# A nanobody at the helix and sheet of an acylphosphatase

The starting design, a 114-residue nanobody, laid its three CDR loops across a helix and the neighbouring strands of an acylphosphatase from Bacteroidota.

Target sequence: MIRYKVVITGKVQGVFFRKYALEKGRELQLTGWVCNQPDGSVLSMAQGTPEAVEAFIEWCRTGSPSAAVAAVYTEELPASSLPAFHIRN

Starting nanobody: QVQLVESGGGLVQAEGSLRLSCLVSGDTVSLFHIGWYRQAPGKQREFVARIFGRNYIKYADSVRGRFTISKDNSKKTLYLQMGSLQPEDTAVYYCRLPYARDYWGQGTQVTVSS

Co-folded model of the target and the binder:
């Protein structure tokens, strides 16, 4: 299991990004969360198998149908206990 | 700014070998997620191999057992050792670094003669 901090920038708020990210995270059986940040970005903490985390990060480069993703920043973190993937406010 | 420069391509006979290099330049660049793609004439660009995280390596089925991906973090260089080359391996090979932005090199041509 590996854990990644993922920051997604661009036109990514107000476009259902978190809803689609939740669906993708559940499909990939990730633990962690996704939230909007005050600076307009979306932040996710994603944990799972290397294949699942990679697939999630790749999805983030496209995002929801109405999103216009500019950049996806990633940072590996120590794995720990996280609840099932959810939207965090 | 991040730049990726591929080298090591060329013309080689079938069953031959080549070693490709991708030099990554830019401040504080991590090689956590880096890989190789290729595009043959008239085809879509396809996955070849990548390193994700410390040592999670994946190969396309078509190259497994023949190609070896590796990296040297101190030299900021990604390698692809290609063995048992066949004419269907003929393509432009691209280095990809999906860090902040999705960075690609300009590619290096590999041509395998029958």
């Amino acid at each position: 299991m590996i854990r990644y901090k993922v920051v997604i920038t661009g036109k990514v708020q107000g476009v259902f990004f978190r809803k689609y990210a939740l669906e993708k995270g559940r499909e990939l059986q990730l633990t962690g969360w996704v939230c909007n940040q005050p600076d307009g970005s979306v932040l996710s903490m994603a944990q799972g198998t290397p294949e699942a985390v990679e697939a999630f990060i790749e999805w983030c480069r496209t995002g929801s149908p109405s999103a216009a993703v500019a950049a996806v920043y990633t940072e590996e973190l120590p794995a720990s206990s996280l609840p099932a993937f959810h939207i965090r406010n | 700014q991040v730049q990726l420069v591929e080298s090591g391509g060329g013309l080689v006979q079938a069953e031959g070998s080549l070693r490709l290099s991708c030099l990554v330049s830019g401040d504080t660049v991590s090689l956590f997620h880096i890989g190789w793609y290729r595009q043959a004439p008239g085809k879509q660009r396809e996955f070849v191999a990548r390193i994700f995280g410390r040592n999670y390596i994946k190969y396309a089925d078509s190259v497994r057992g023949r190609f070896t991906i590796s990296k040297d973090n101190s030299k900021k260089t990604l390698y692809l050792q290609m063995g048992s080359l066949q004419p269907e391996d003929t393509a432009v090979y691209y280095c990809r670094l999906p860090y902040a932005r999705d960075y690609w090199g300009q590619g290096t041509q590999v041509t395998v003669s029958s």

Residues are numbered sequentially along each chain, without an antibody scheme. All structures and binding effects described here were computed, not measured.

In CDR1, Phe32 rested against the target's Tyr4 and Glu76, while His33 met Glu54 on the target helix. In CDR2, Arg50 paired with that same glutamate, and Phe52 and Tyr56 covered a largely nonpolar patch around the target's Ile2. CDR3 ran from the helix residues Glu58 and Arg61 to the strand bearing Val72. Each step mutated the template, meaning the best design so far, and was judged against it.

## The charged helix and its flanking strand

The first step combined His33Asn and Asp102Arg. His33 had touched and hydrogen-bonded to the target's Glu54, whereas Asp102 only grazed its Arg61. Predicted binding was reduced, and no reliable complex emerged. A shorter residue at 33 or a positive charge near Arg61 could have been responsible.

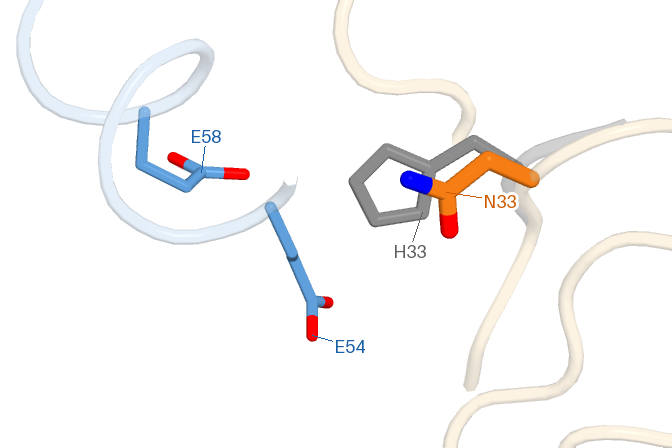
His33Asn overlaid on the template pose near target Glu54 and Glu58, with the old side chain gray, the new one orange and target residues blue. Each close-up shows one of several predicted models, with close polar atoms joined by dashes; the description keeps to bonds found in a majority of the models.

Tyr99Trp and Ala100Phe came next, both in CDR3. Tyr99 had made a backbone hydrogen bond to the target's Arg61, and Ala100 had bonded backbone to backbone with Val72 while touching Tyr73. The pair was predicted to impair binding. The binder's placement became uncertain, perhaps because larger rings crowded a loop lying close to the target strand.

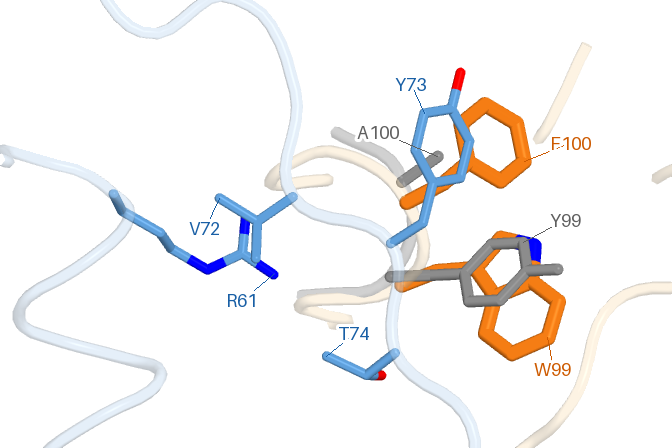
Tyr99Trp and Ala100Phe overlaid on the template pose beside target Arg61, Val72, Tyr73 and Thr74.

Arg50Pro and Arg96Lys altered the arginines that formed salt bridges with the target's Glu54 and Glu58, respectively. The predicted effect was negative, with no dependable binding geometry. Lysine retained the charge at 96, but proline removed it at 50 and may also have strained the backbone.

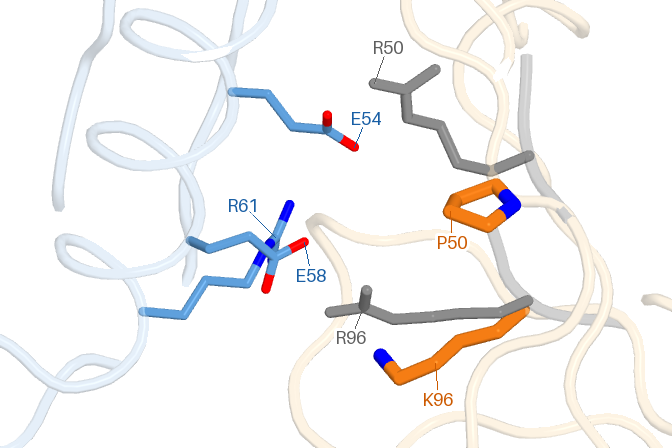
Arg50Pro and Arg96Lys overlaid on the template pose near target Glu54, Glu58 and Arg61.

Arg50Met was then paired with Arg101Lys. Arg50 had lain against its partner, the target's Glu54, while Arg101 merely brushed Arg61 and Ala70. These mutations were predicted to diminish binding, and the model settled on no clear arrangement. The lost charge at 50 seemed the likelier cause, although neither change was tested alone.

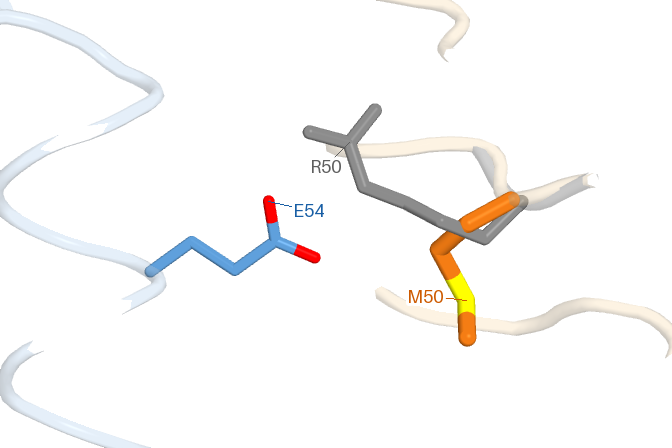
Arg50Met overlaid on the template pose beside target Glu54.

His33Phe and Arg96Tyr put aromatic rings in place of the binder's polar partners for target Glu54 and Glu58. The combination was predicted to be damaging. Without a trustworthy model of the complex, the cost could not be assigned to either ring, though removing the salt bridge from 96 was a plausible contributor.

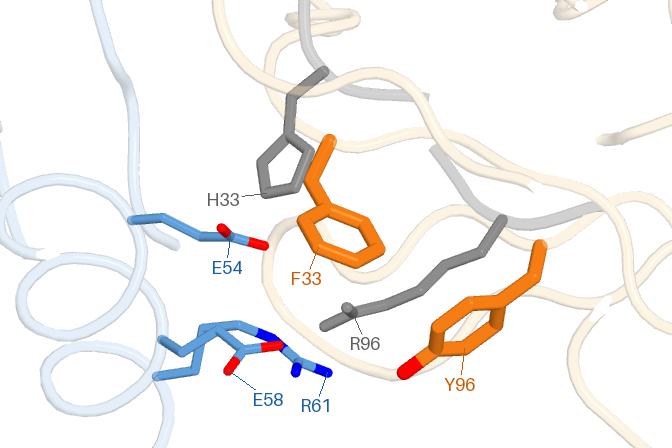
His33Phe and Arg96Tyr with target Glu54, Glu58 and Arg61.

## The nonpolar patch and the CDR3 backbone

Phe52Leu and Ala100Pro acted on separate parts of the site. Phe52 had spread over the target's Ile2, Tyr4, Val53, Glu54 and Ile57, while Ala100 held the strand at Val72. Predicted binding was improved, and this design became the template.

Leu52 touched the target's Tyr4 and Pro50, and Pro100 kept the contacts of alanine. The binder's Tyr99 gave up its backbone bond to Arg61 but settled against Ile57 and hydrogen-bonded to Glu58, which lost its salt bridge with Arg96. Proline may have stiffened CDR3 in a useful shape, or the smaller leucine may have allowed closer seating.

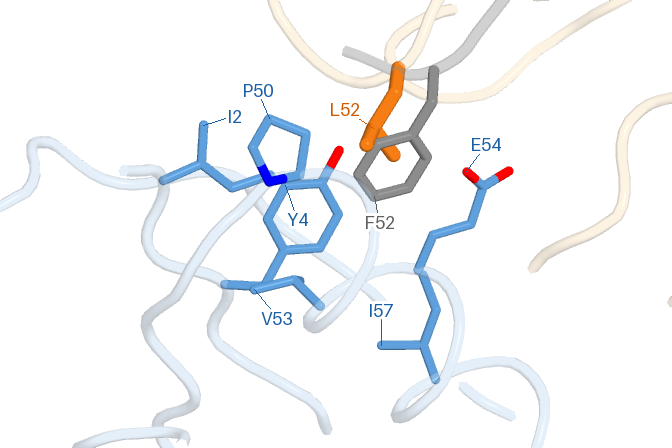
Phe52Leu among target Ile2, Tyr4, Pro50, Val53, Glu54 and Ile57.

Arg96Val and Pro100Leu followed. Arg96 now merely sat near the like charge of target Arg61, and Pro100 lay against Val72 and Tyr73. The step was predicted to impair binding severely and yielded no credible complex. Any relief of repulsion was apparently outweighed, possibly by the loss of proline's compact ring.

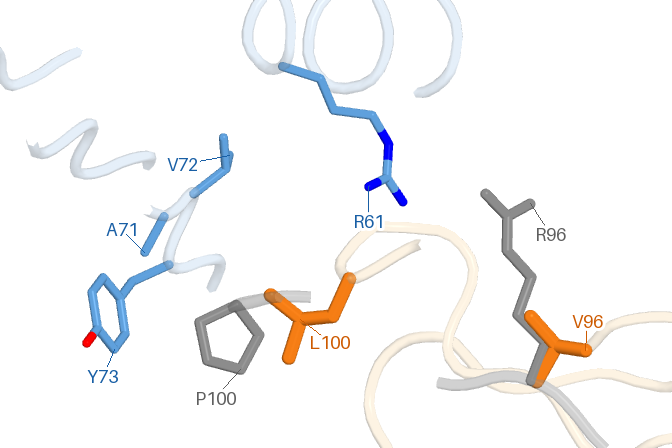
Arg96Val and Pro100Leu overlaid on the template pose near target Arg61, Ala71, Val72 and Tyr73.

In the next step, the mutations were Tyr99Trp and Asp102Tyr. Tyr99 had nestled among the target's Ile57, Arg61, Val72 and Thr74, bonding to both side chain and backbone of Glu58, while Asp102 formed a salt bridge with Arg61. Predicted binding was greatly reduced, and the orientation was left unresolved. Tryptophan is bulkier and lacks tyrosine's hydroxyl, so it probably fitted poorly, but the salt bridge was removed too.

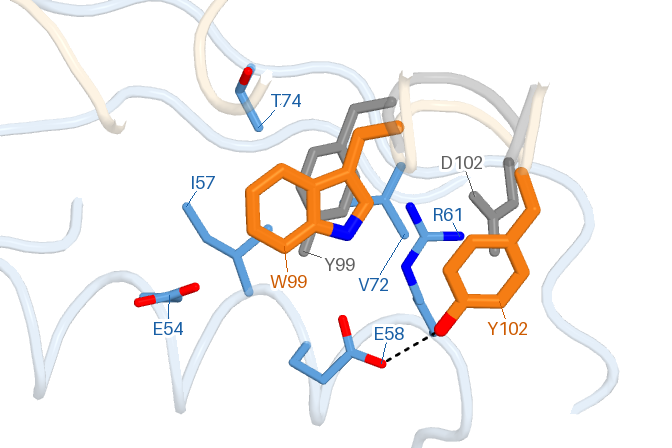
Tyr99Trp and Asp102Tyr with target Glu54, Ile57, Glu58, Arg61, Val72 and Thr74.

Gly53Ala added a methyl group in CDR2, where glycine had made a backbone hydrogen bond to the target's Tyr4. It was predicted to boost binding and was carried forward. Ala53 leaned on Tyr4 and made a backbone hydrogen bond to target Glu54. The binder's Arg54 reached Ile2 and formed a salt bridge with Glu76, although Arg50 lost its own bridge, and Leu52 and Tyr56 shed some packing. The methyl probably added nonpolar contact while restricting a flexible turn.

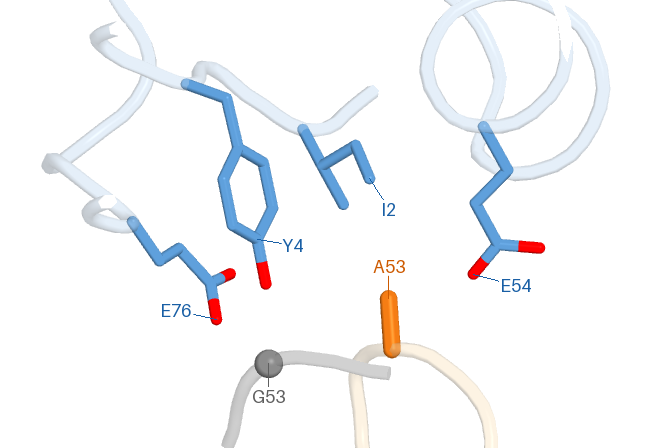
Gly53Ala near target Ile2, Tyr4, Glu54 and Glu76.

## Around the target's Arg61, Val72 and Ile57

Asp102Arg, on its own, reversed the charge of the residue paired with the target's Arg61. The predicted effect was negative. Arg102 lay against Arg61 without an acidic partner, so attraction had probably given way to repulsion. A new hydrogen bond from the binder's Ser30 to target Thr74 did not compensate.

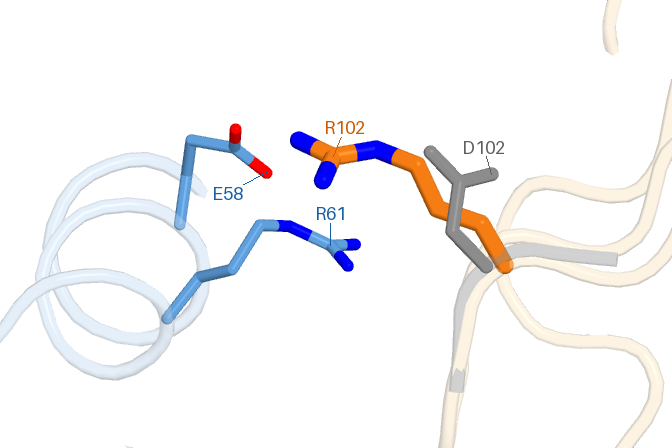
Asp102Arg beside target Glu58 and Arg61.

Pro100Val was another single mutation, at the residue that bonded to the backbone of target Val72 and touched Tyr73. It was predicted to be highly damaging, leaving no well-defined complex. Since alanine and proline had both been accommodated, the position seemed to need a compact residue, and valine's branching may have obstructed the close approach of the backbones.

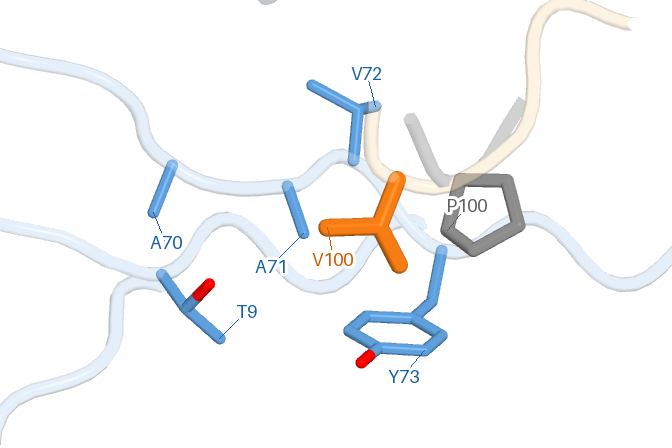
Pro100Val overlaid on the template pose near target Thr9, Ala70, Ala71, Val72 and Tyr73.

His33Phe and Asp102Arg were then applied together. In the template, His33 rested on the target's Glu54, and Asp102 was still paired with Arg61. The combination was predicted to be advantageous and became the new template.

The binder shifted, bringing Phe33 against the target's Tyr4, Glu54 and Ile57. Arg102 remained near Arg61 but now formed a salt bridge with Glu58. The binder's Arg50 regained its bridge to Glu54 and Leu52 made a backbone bond to Tyr4, while Ala53 lost its bond to Glu54. Because Asp102Arg alone had been unfavorable, Phe33 made the difference in this background, probably by covering nonpolar surface and reseating the binder so that Arg102 found a partner.

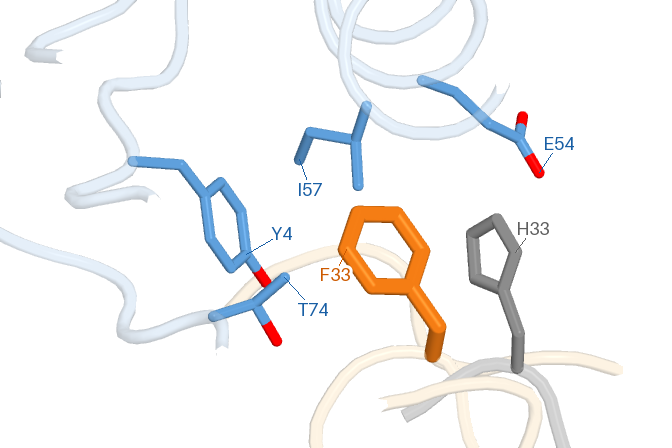
His33Phe among target Tyr4, Glu54, Ile57 and Thr74.

Phe33Asn and Leu52Phe changed that same region. Phe33 had spanned the target's Tyr4, Glu54 and Ile57, and Leu52 had touched Pro50 and Glu54 while bonding to Tyr4. Predicted binding was reduced. Asn33 offered only a hydrogen bond to Glu54, and Phe52 kept only the Pro50 contact. The binder's Phe32 moved onto Glu54 and Ile57, but apparently could not replace the lost packing and backbone bond.

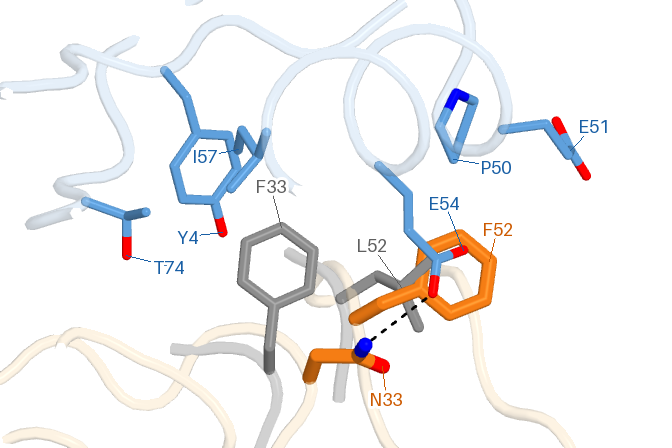
Phe33Asn and Leu52Phe with target Tyr4, Pro50, Glu51, Glu54, Ile57 and Thr74.

Phe33Met and Pro100Trp replaced the ring over target Tyr4 and Ile57 and the proline beside Val72. They were predicted to diminish binding sharply, and no convincing placement was found. Given the result with valine, tryptophan at 100 could have accounted for this, so little was learned about methionine at 33.

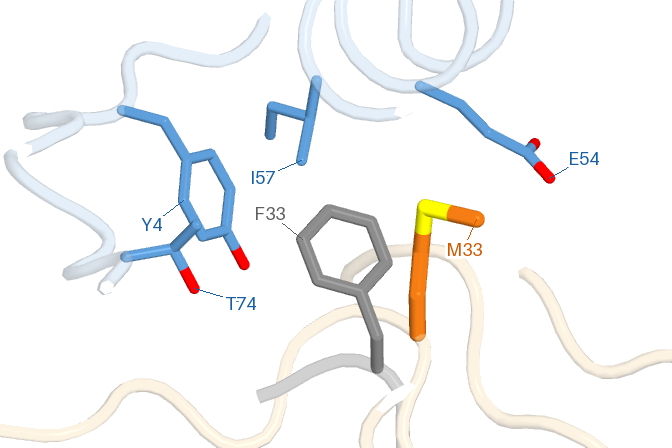
Phe33Met near target Tyr4, Glu54, Ile57 and Thr74.

Arg50Thr and Pro100Ile changed the salt-bridge partner of target Glu54 and, again, the residue against Val72 and Tyr73. The predicted effect was strongly negative, with the complex poorly determined. Isoleucine branches as valine does and probably met the same obstacle, while threonine could not supply arginine's charge.

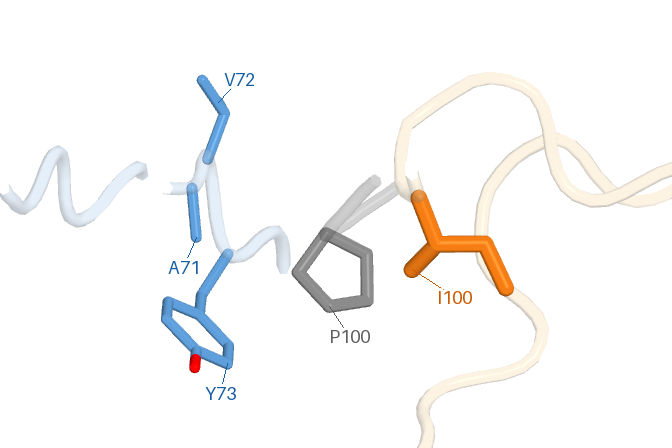
Pro100Ile overlaid on the template pose beside target Ala71, Val72 and Tyr73.

## The rims at the target's Pro50 and Ala70

Tyr56Phe and Arg101Asn lay at opposite edges of the interface. Tyr56 had touched the target's Pro50 and hydrogen-bonded to Glu51, and Arg101 had bonded to the backbone of Ala70. The pair was predicted to improve binding and was adopted as the template.

Phe56 lost the hydrogen bond but contacted both Ile2 and Pro50, while Asn101 preserved the bond to Ala70. The binder's Leu52 slipped off target Glu54. A fully nonpolar ring may have suited the patch better, and asparagine made its bond with a less flexible side chain, but their contributions were not separated.

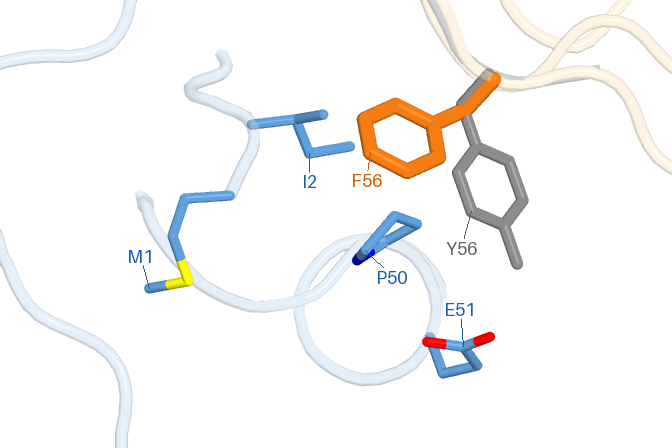
Tyr56Phe near target Met1, Ile2, Pro50 and Glu51.

Leu52Tyr and Asn101Ile changed residues that hydrogen-bonded to the target's Tyr4 and Ala70, respectively. Predicted binding was greatly reduced. Tyr52 kept the backbone bond to Tyr4, touched Pro50 and Glu54, and added a hydrogen bond to Glu54. Ile101 touched Ala71 but no longer bonded to Ala70. That loss may have loosened CDR3, though the contacts did not explain so large a decline.

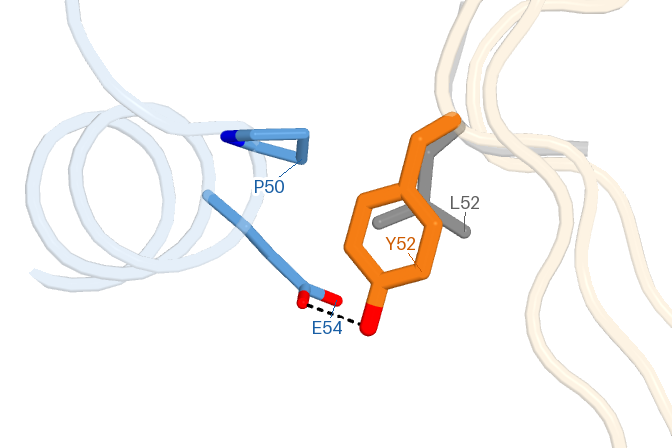
Leu52Tyr beside target Pro50 and Glu54.

## What the surface asked of a binder

The best design carried His33Phe, Phe52Leu, Gly53Ala, Tyr56Phe, Ala100Pro, Arg101Asn and Asp102Arg. Its interface was modelled with confidence, and its predicted binding was greatly improved over the start.

Final nanobody: QVQLVESGGGLVQAEGSLRLSCLVSGDTVSLFFIGWYRQAPGKQREFVARILARNFIKYADSVRGRFTISKDNSKKTLYLQMGSLQPEDTAVYYCRLPYPNRYWGQGTQVTVSS

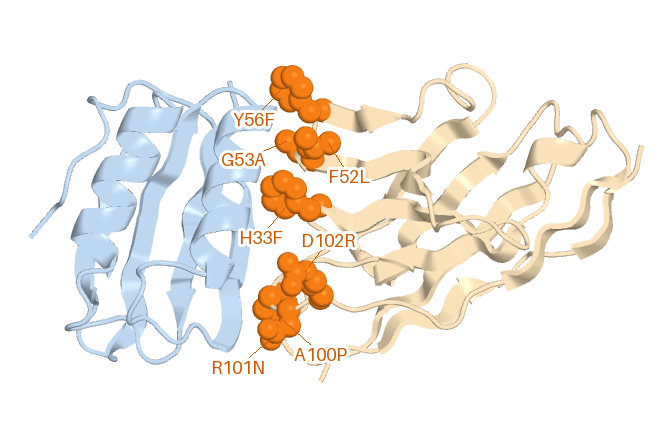
The whole final complex, with the target pale blue, the binder pale orange and side chains that differ from the start as orange spheres.

The predictions favored nonpolar cover for the target's Ile2, Tyr4, Pro50 and Ile57, supplied by phenylalanines at binder positions 32, 33 and 56 and alanine at 53, with leucine at 52. Along the target helix, they favored Arg50 opposite Glu54 and Tyr99 combining packing with hydrogen bonds to Glu58. Arg102 suited the site only alongside Phe33, when it could reach Glu58. At the target's Ala70 to Tyr73 strand, they favored backbone pairing through a compact Pro100 and a hydrogen-bonding residue at 101.

The clearest things to avoid were branched or bulky residues at binder position 100 and an unpaired positive charge at 102, against target Arg61. Designs that replaced Arg50 or Arg96, put tryptophan at 99 or asparagine at 33, or exchanged Leu52 for an aromatic residue were also disfavored, although each of those mutations was tested only together with another.